# Substitutions in a nanobody against a Bradyrhizobium DUF4262 protein

An aspartate lies between two arginines on a helical stretch of the target, a DUF4262 domain-containing protein from Bradyrhizobium. The binder is a 123-residue nanobody, numbered sequentially. All structures and outcomes here are computational predictions, and none comes from experiment.

Target sequence: MFRDFEWPIAQEEADEALLRNIRERGCHILTGGGDNENPPYAFSVGLALNYAQAEIIVFGMAPLQAARAIDTVCSRATFGKKFIDGDISSDVIPGRKACFVEVPVEFYEKYLGAALWFYQNWPEPFPCLQLVWSDSEGRFPWEAGFDPALRKDQPILRGVS

Starting nanobody: QVKLEESGGGSVQAGGSLRLSCAASGHTFSNYAMGWFRQVPGKEREGVARIYISDGDTWYADSVRDRFTISQDNAKNTVYLQMNSLKLEDTAIYYCTLVDLSGIGSDNNNVVWGQGTQVTVSS

Predicted structure:
Amino acid sequence: MFRDFEWPIAQEEADEALLRNIRERGCHILTGGGDNENPPYAFSVGLALNYAQAEIIVFGMAPLQAARAIDTVCSRATFGKKFIDGDISSDVIPGRKACFVEVPVEFYEKYLGAALWFYQNWPEPFPCLQLVWSDSEGRFPWEAGFDPALRKDQPILRGVS
Amino acid sequence: QVKLEESGGGSVQAGGSLRLSCAASGHTFSNYAMGWFRQVPGKEREGVARIYISDGDTWYADSVRDRFTISQDNAKNTVYLQMNSLKLEDTAIYYCTLVDLSGIGSDNNNVVWGQGTQVTVSS
């Protein structure tokens, strides 16, 4: 580690699991949503610390697919591959294009509570990218022809007012 | 009590080949990945190859793409890393890993590491 970052002290078993996975796996993965207010989502904690890779959030995927996508980003980061805002990849989500889109900090409390806890002593807001998946025609939600019904499954946080 | 048993490491001259094996036991996970990391002493561990067991999808580090191949034998719960055209920079300790992806959204995000096997490439 090249940082003087002081890790928070675990207060419960969930904290211990998060800290262990960040130390041993490289990141911890959490889920949320799937309720009346939010579509299902998953996000990472630990990529910024371990690899200088923005944390990842992804919406509208089944838990197994989300875990796989985030695990792929984590694995690429261990080799020094870095994804930044605007990057497009065709191998993070099998059979789909994905675009990495910066997440505005005002959404962190709504979606990224465990990351806020872990990074509480970090001197700056940790970076986060939304992994935005394409439809079967390779279109992103902001492109003409994207199915409007699919937009509610995948809110684009940068564009939400 | 998931166990990973690694084998196949050793010494080889540059340009040669080695095949690593990793057998997994003691789990009933429905969604998991296996793979290989490597570490040169004094450096960070780096990912080498990964396979998603349920569909056989694979991923490779750019430095080993087209030279290394990861594969699985589901009947033996074993993954293999075929390493061809070995270079001096491939010298490292190679660790097998298993990551349980079925527990996402719980405290049970589990990673298992093998004990590591030395690969040494000499000129």

The nanobody's CDR2 faces that aspartate, Asp71, while CDR3 reaches the target's Arg25 and strand residue Ile29. Each variant is compared with the baseline, the best design so far, and its substitutions carry forward only if it outperforms that design.

## Tyr52Phe/Asn109Phe

In CDR2, Tyr52 rests against the target's Arg68 and hydrogen-bonds to Asp71 and Thr72. In CDR3, Asn109 hydrogen-bonds to the target's His28 and the Ile29 backbone, and through its own backbone to Asn21.

The variant underperforms in silico and has no reliable pose. Phenylalanine cannot replace either polar group, so either substitution could be responsible.

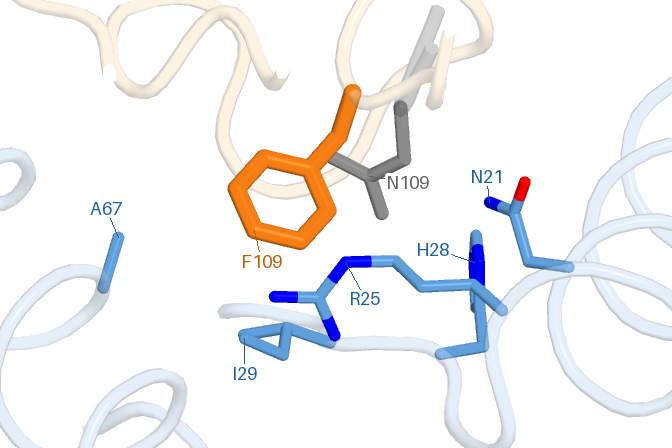
Asn109Phe, old side chain gray and new orange, with target residues Asn21, His28 and Ile29 in blue. These views use one predicted model apiece and draw its polar contacts as dashes; the text counts only contacts that most of the models share.

## Gly105Ala/Asn109Gly

Gly105 in CDR3 only grazes the target's Ile29, while Asn109 bonds to His28. This pair underperforms by a wide margin in silico, and its placement is uncertain. Losing the amide may matter, as may altered loop flexibility.

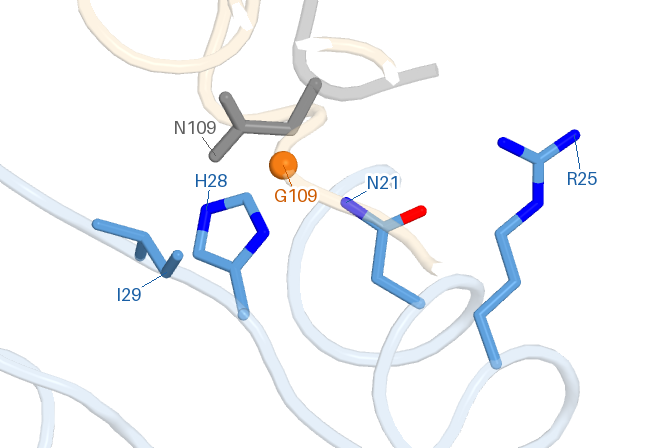
Asn109Gly near the target's Asn21, His28 and Ile29.

## Tyr52Ile/Leu101Met

Tyr52 bonds to the target's Asp71 and Thr72, and CDR3's Leu101 lies against Ala67. In silico, the variant falls far below the baseline, with no dependable pose. Methionine stays hydrophobic, so the lost tyrosine is the likelier cause.

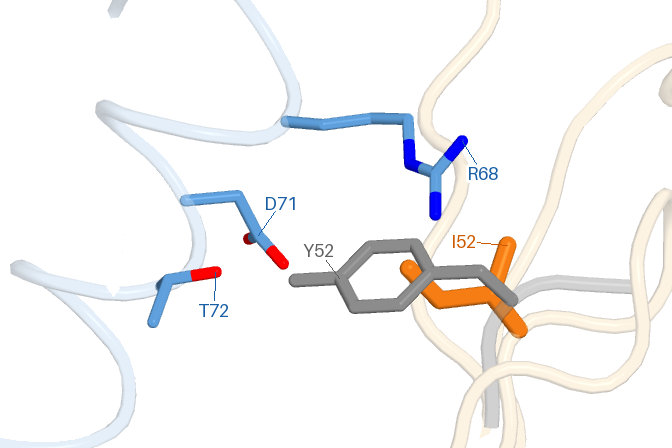
Tyr52Ile beside the target's Arg68, Asp71 and Thr72.

## Tyr52Ile/Leu101Tyr

Isoleucine again replaces Tyr52, and a ring replaces the leucine touching the target's Ala67. The result underperforms in silico, though less severely. Its binding geometry is unresolved, leaving the difference between methionine and tyrosine unexplained.

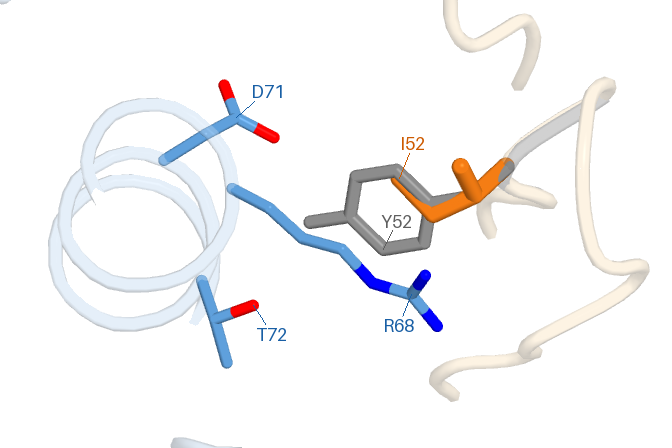
Tyr52Ile laid onto the baseline pose, with the target's Arg68, Asp71 and Thr72.

## Ser102Pro/Asn109Ile

Ser102 in CDR3 brushes the target's Leu64, and Asn109 bonds to His28 and Ile29. The variant underperforms heavily in silico and cannot be placed reliably. Proline may constrain the loop, and isoleucine offers no side-chain hydrogen bonds.

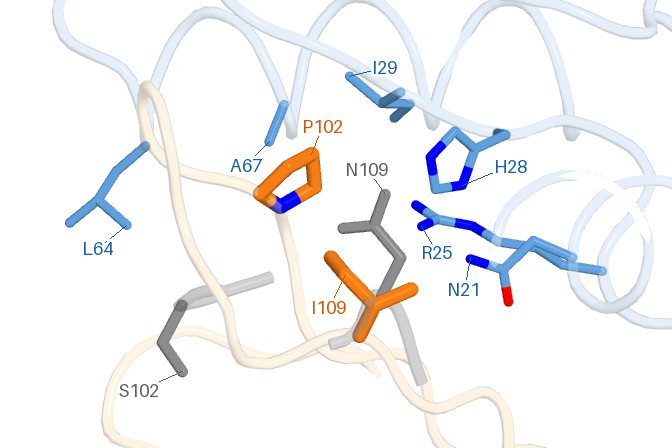
Ser102Pro/Asn109Ile laid onto the baseline pose, near the target's His28, Ile29 and Leu64.

## Val111Tyr

Val111 in CDR3 sits against the target's Glu24 and Arg25. Tyrosine here underperforms in silico. With no trustworthy pose, it is unclear whether the ring or its hydroxyl is at fault.

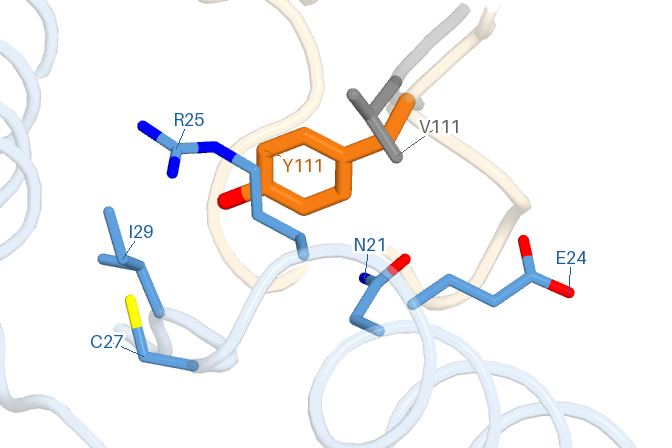
Val111Tyr near the target's Asn21, Glu24 and Arg25.

## Arg50Glu

Arg50 in CDR2 forms a salt bridge with the target's Asp71 and a hydrogen bond to Ser75. Reversing its charge sharply underperforms in silico and leaves the pose uncertain. Glutamate probably turns attraction to Asp71 into repulsion.

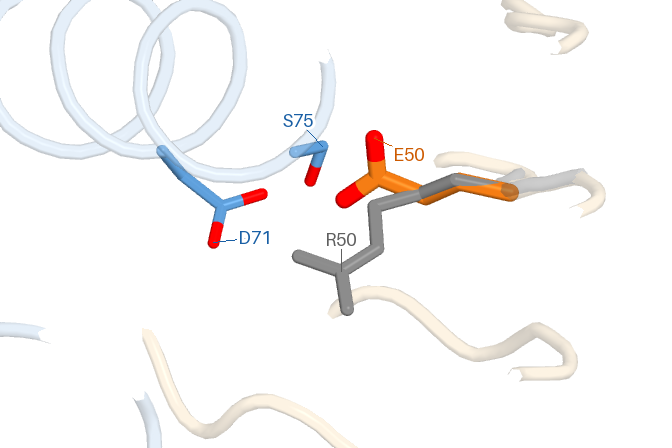
Arg50Glu laid onto the baseline pose, with the target's Asp71 and Ser75.

## Tyr52Phe

This substitution removes only the hydroxyl from the tyrosine that bonds to the target's Asp71 and Thr72. The variant underperforms in silico, without a convincing pose. A ring against Arg68 is apparently insufficient without those hydrogen bonds.

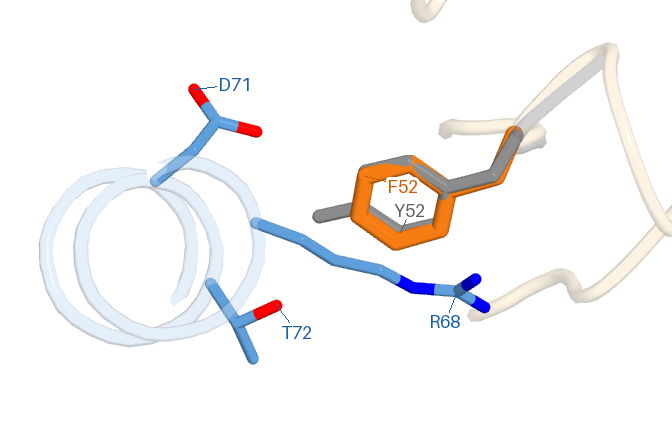
Tyr52Phe beside the target's Arg68, Asp71 and Thr72.

## Asn109Thr

Threonine replaces the asparagine bonded to the target's His28 and Ile29. In silico it underperforms substantially, and no clear pose emerges. Polarity alone seems inadequate: the amide's reach or asparagine's backbone preferences may matter, consistent with the phenylalanine, glycine and isoleucine variants.

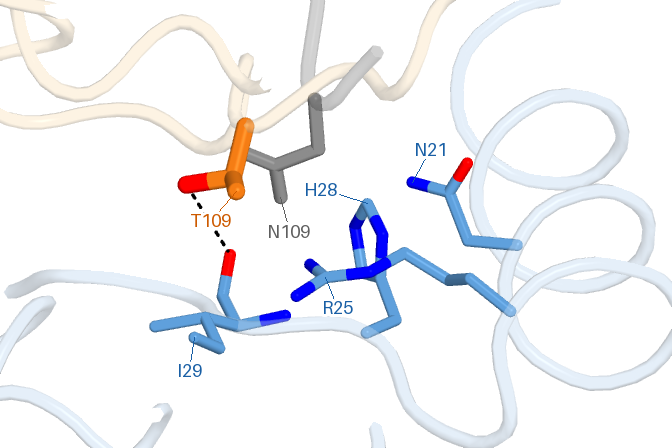
Asn109Thr near the target's Asn21, His28 and Ile29.

## Tyr52Phe/Val99Thr

Tyr52 loses the hydroxyl facing the target's Asp71, while CDR3's Val99, which leans on Arg25, gains one. The pair underperforms in silico and its pose is doubtful. Tyr52Phe does likewise alone, so little can be inferred about Thr99.

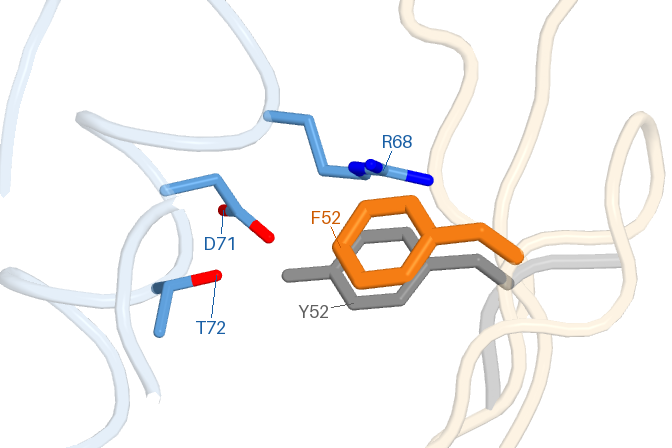
Tyr52Phe with the target's Arg68, Asp71 and Thr72.

## Tyr52Asn/Gly105Met

Tyr52 spans the target's Arg68, Asp71 and Thr72, whereas Gly105 hardly meets Ile29. This variant underperforms in silico, with no settled placement. Asparagine may be too short to reproduce tyrosine's bonds, and methionine's contribution cannot be separated.

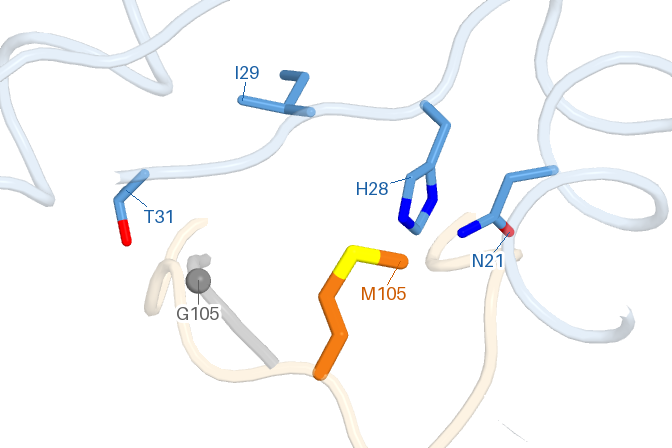
Gly105Met laid onto the baseline pose, near the target's His28, Ile29 and Thr31.

## Asp57Asn/Val111Phe

Asp57 in CDR2 forms a salt bridge with the target's Arg68, and Val111 touches Glu24 and Arg25. The pair outperforms in silico and becomes the baseline.

Asn57 only skims Arg68, Phe111 lies against Arg25, and the binder's Ile104 loses contact with the target's Pro63. The ring may suit arginine's flat guanidinium group, while the binder's Asp55 can still pair with Arg68. Since Val111Tyr underperforms, however, a ring alone is no explanation. Either the hydroxyl is unwelcome or Asn57 supplies the gain.

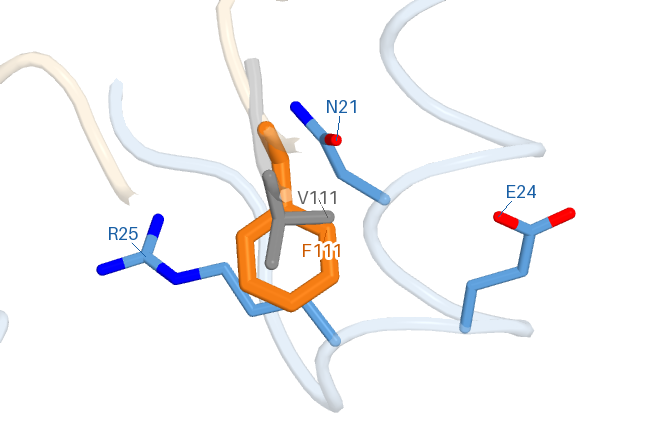
Val111Phe with the target's Asn21, Glu24 and Arg25.

## Arg50Tyr/Leu101Asp

Arg50 pairs with the target's Asp71, and Leu101 now touches both Ala67 and Asp71. The variant underperforms badly in silico and lacks a credible pose. Removing a positive charge while adding a negative one near Asp71 is probably unfavorable on both sides.

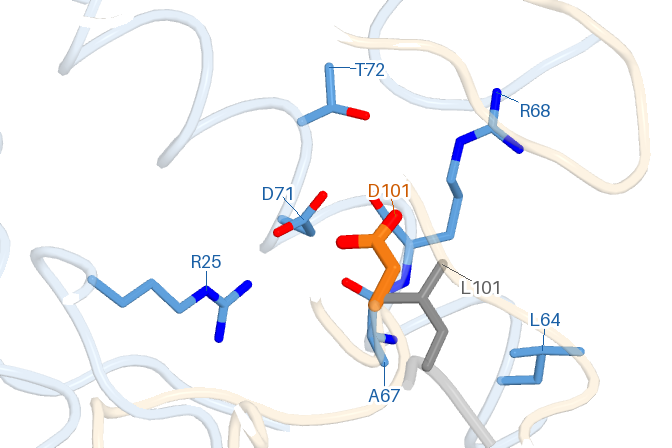
Leu101Asp laid onto the baseline pose, near the target's Ala67, Arg68 and Asp71.

## Trp59Asn

Trp59 in CDR2 covers the target's Thr72, Arg76, Phe79 and Asp91. Asparagine outperforms it by a wide margin in silico and is carried forward.

Asn59 touches only Phe79, and the binder's Arg50 loses its hydrogen bond to the target's Ser75. These losses do not explain the gain. Possibly the bulky indole crowds this partly charged surface, and a small polar residue lets the nanobody settle.

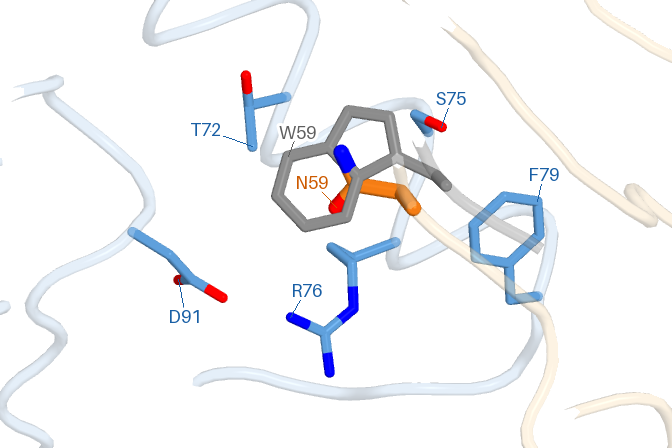
Trp59Asn with the target's Thr72, Arg76, Phe79 and Asp91.

## Arg50Gly/Tyr52Thr

Arg50 and Tyr52 both engage the target's Asp71, with Tyr52 also bonding to the side chain and backbone of Thr72. In silico the variant underperforms severely, and its pose is unreliable. Both replacements are probably too short to reach the aspartate.

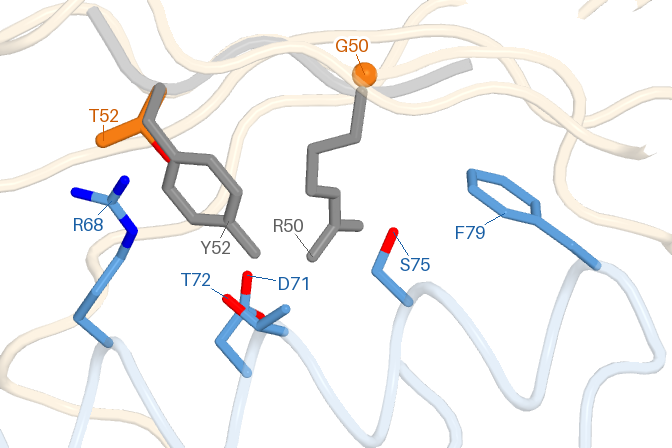
Arg50Gly/Tyr52Thr laid onto the baseline pose, with the target's Asp71, Thr72 and Ser75.

## Ile104Val/Gly105Tyr

In the current baseline, CDR3's Ile104 contacts the target's Ile29, Thr31, Pro63 and Ala67, while Gly105 just brushes Ile29. The variant outperforms in silico, and both substitutions join the baseline.

Val104 shifts to the target's Arg25 and Ile29. Tyr105 nestles among Ile29, Leu30, Thr31, Ala42, Pro63 and Ala67, and hydrogen-bonds to the backbone of the last two. The binder's Asp107 gains contact with the target's Ala17 and a backbone hydrogen bond to Arg20, and the binder's Arg65 no longer lies near the like-charged target Arg76.

Tyrosine seems to suit a largely nonpolar hollow lined by exposed backbone, whose hydrogen bonds the alanine and methionine side chains could not make. Valine may make room, but neither substitution is tested alone.

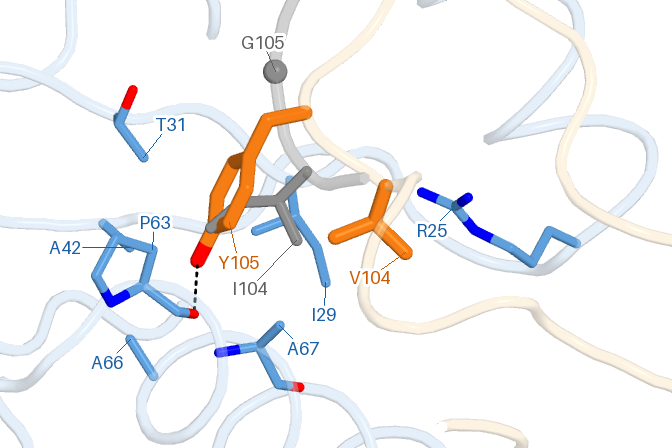
Ile104Val/Gly105Tyr among the target's Arg25, Ile29, Thr31, Ala42, Pro63 and Ala67.

## Tyr52Lys/Leu101Tyr

Tyr52 and Leu101 both now rest on the target's Arg68 and Asp71, and Tyr52 keeps its hydrogen bonds. The pair underperforms greatly in silico, with no secure placement. Lysine could pair with Asp71 but may be repelled by Arg68, and Tyr101 may crowd the helix.

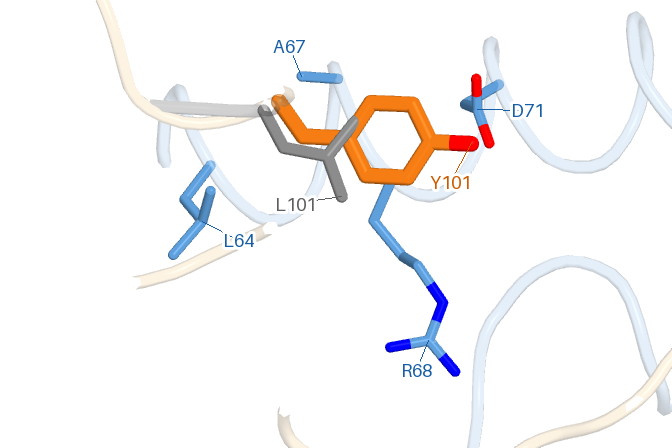
Leu101Tyr laid onto the baseline pose, near the target's Ala67, Arg68 and Asp71.

## The resulting design

The best design carries Asp57Asn/Trp59Asn/Ile104Val/Gly105Tyr/Val111Phe. It far outperforms the starting nanobody in silico, and its interface is predicted with confidence.

Final nanobody: QVKLEESGGGSVQAGGSLRLSCAASGHTFSNYAMGWFRQVPGKEREGVARIYISDGNTNYADSVRDRFTISQDNAKNTVYLQMNSLKLEDTAIYYCTLVDLSGVYSDNNNFVWGQGTQVTVSS

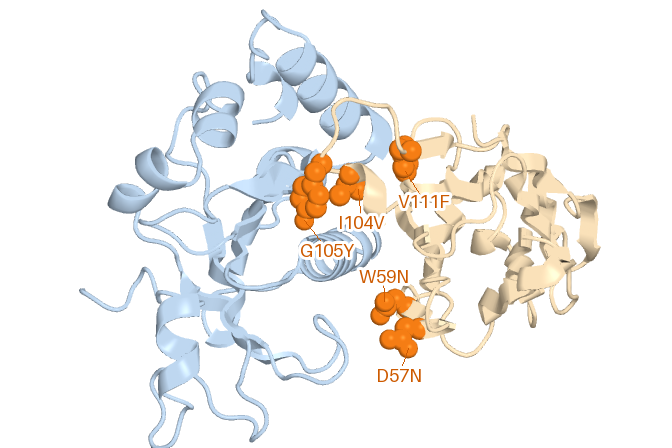
The final complex, target pale blue and binder pale orange, with side chains that differ from the start as orange spheres.

## What the target wants

The predictions favor a long positive side chain and an aromatic hydroxyl at the target's Asp71, supplied by the binder's Arg50 and Tyr52. The target's Arg68 pairs with Asp55 and meets Leu101, so a second acid at binder position 57 appears dispensable. Near the target's Phe79, asparagine at binder position 59 is strongly favored over tryptophan.

In CDR3, the predictions favor Tyr105, alongside the smaller Val104, for the hollow between the target's Ile29 and Ala67. Val99 and Phe111 give the target's Arg25 nonpolar neighbors, though support for both Tyr105 and Phe111 comes only from paired substitutions. Asn109 is worth keeping, but it ends up against the target's Arg20 without its original hydrogen bonds, and no replacement is tested in that arrangement.

The framework completes the modelled interface: Phe37 and Gly47 meet the target's Thr78, Ala61 touches Phe79, Asp62 pairs with Lys81, and Trp113 bonds to the Glu24 backbone.

The predictions argue against acidic residues facing the target's Asp71 and, on the binder, against losing the Tyr52 hydroxyl, placing tryptophan at 59 or introducing tyrosine at 111.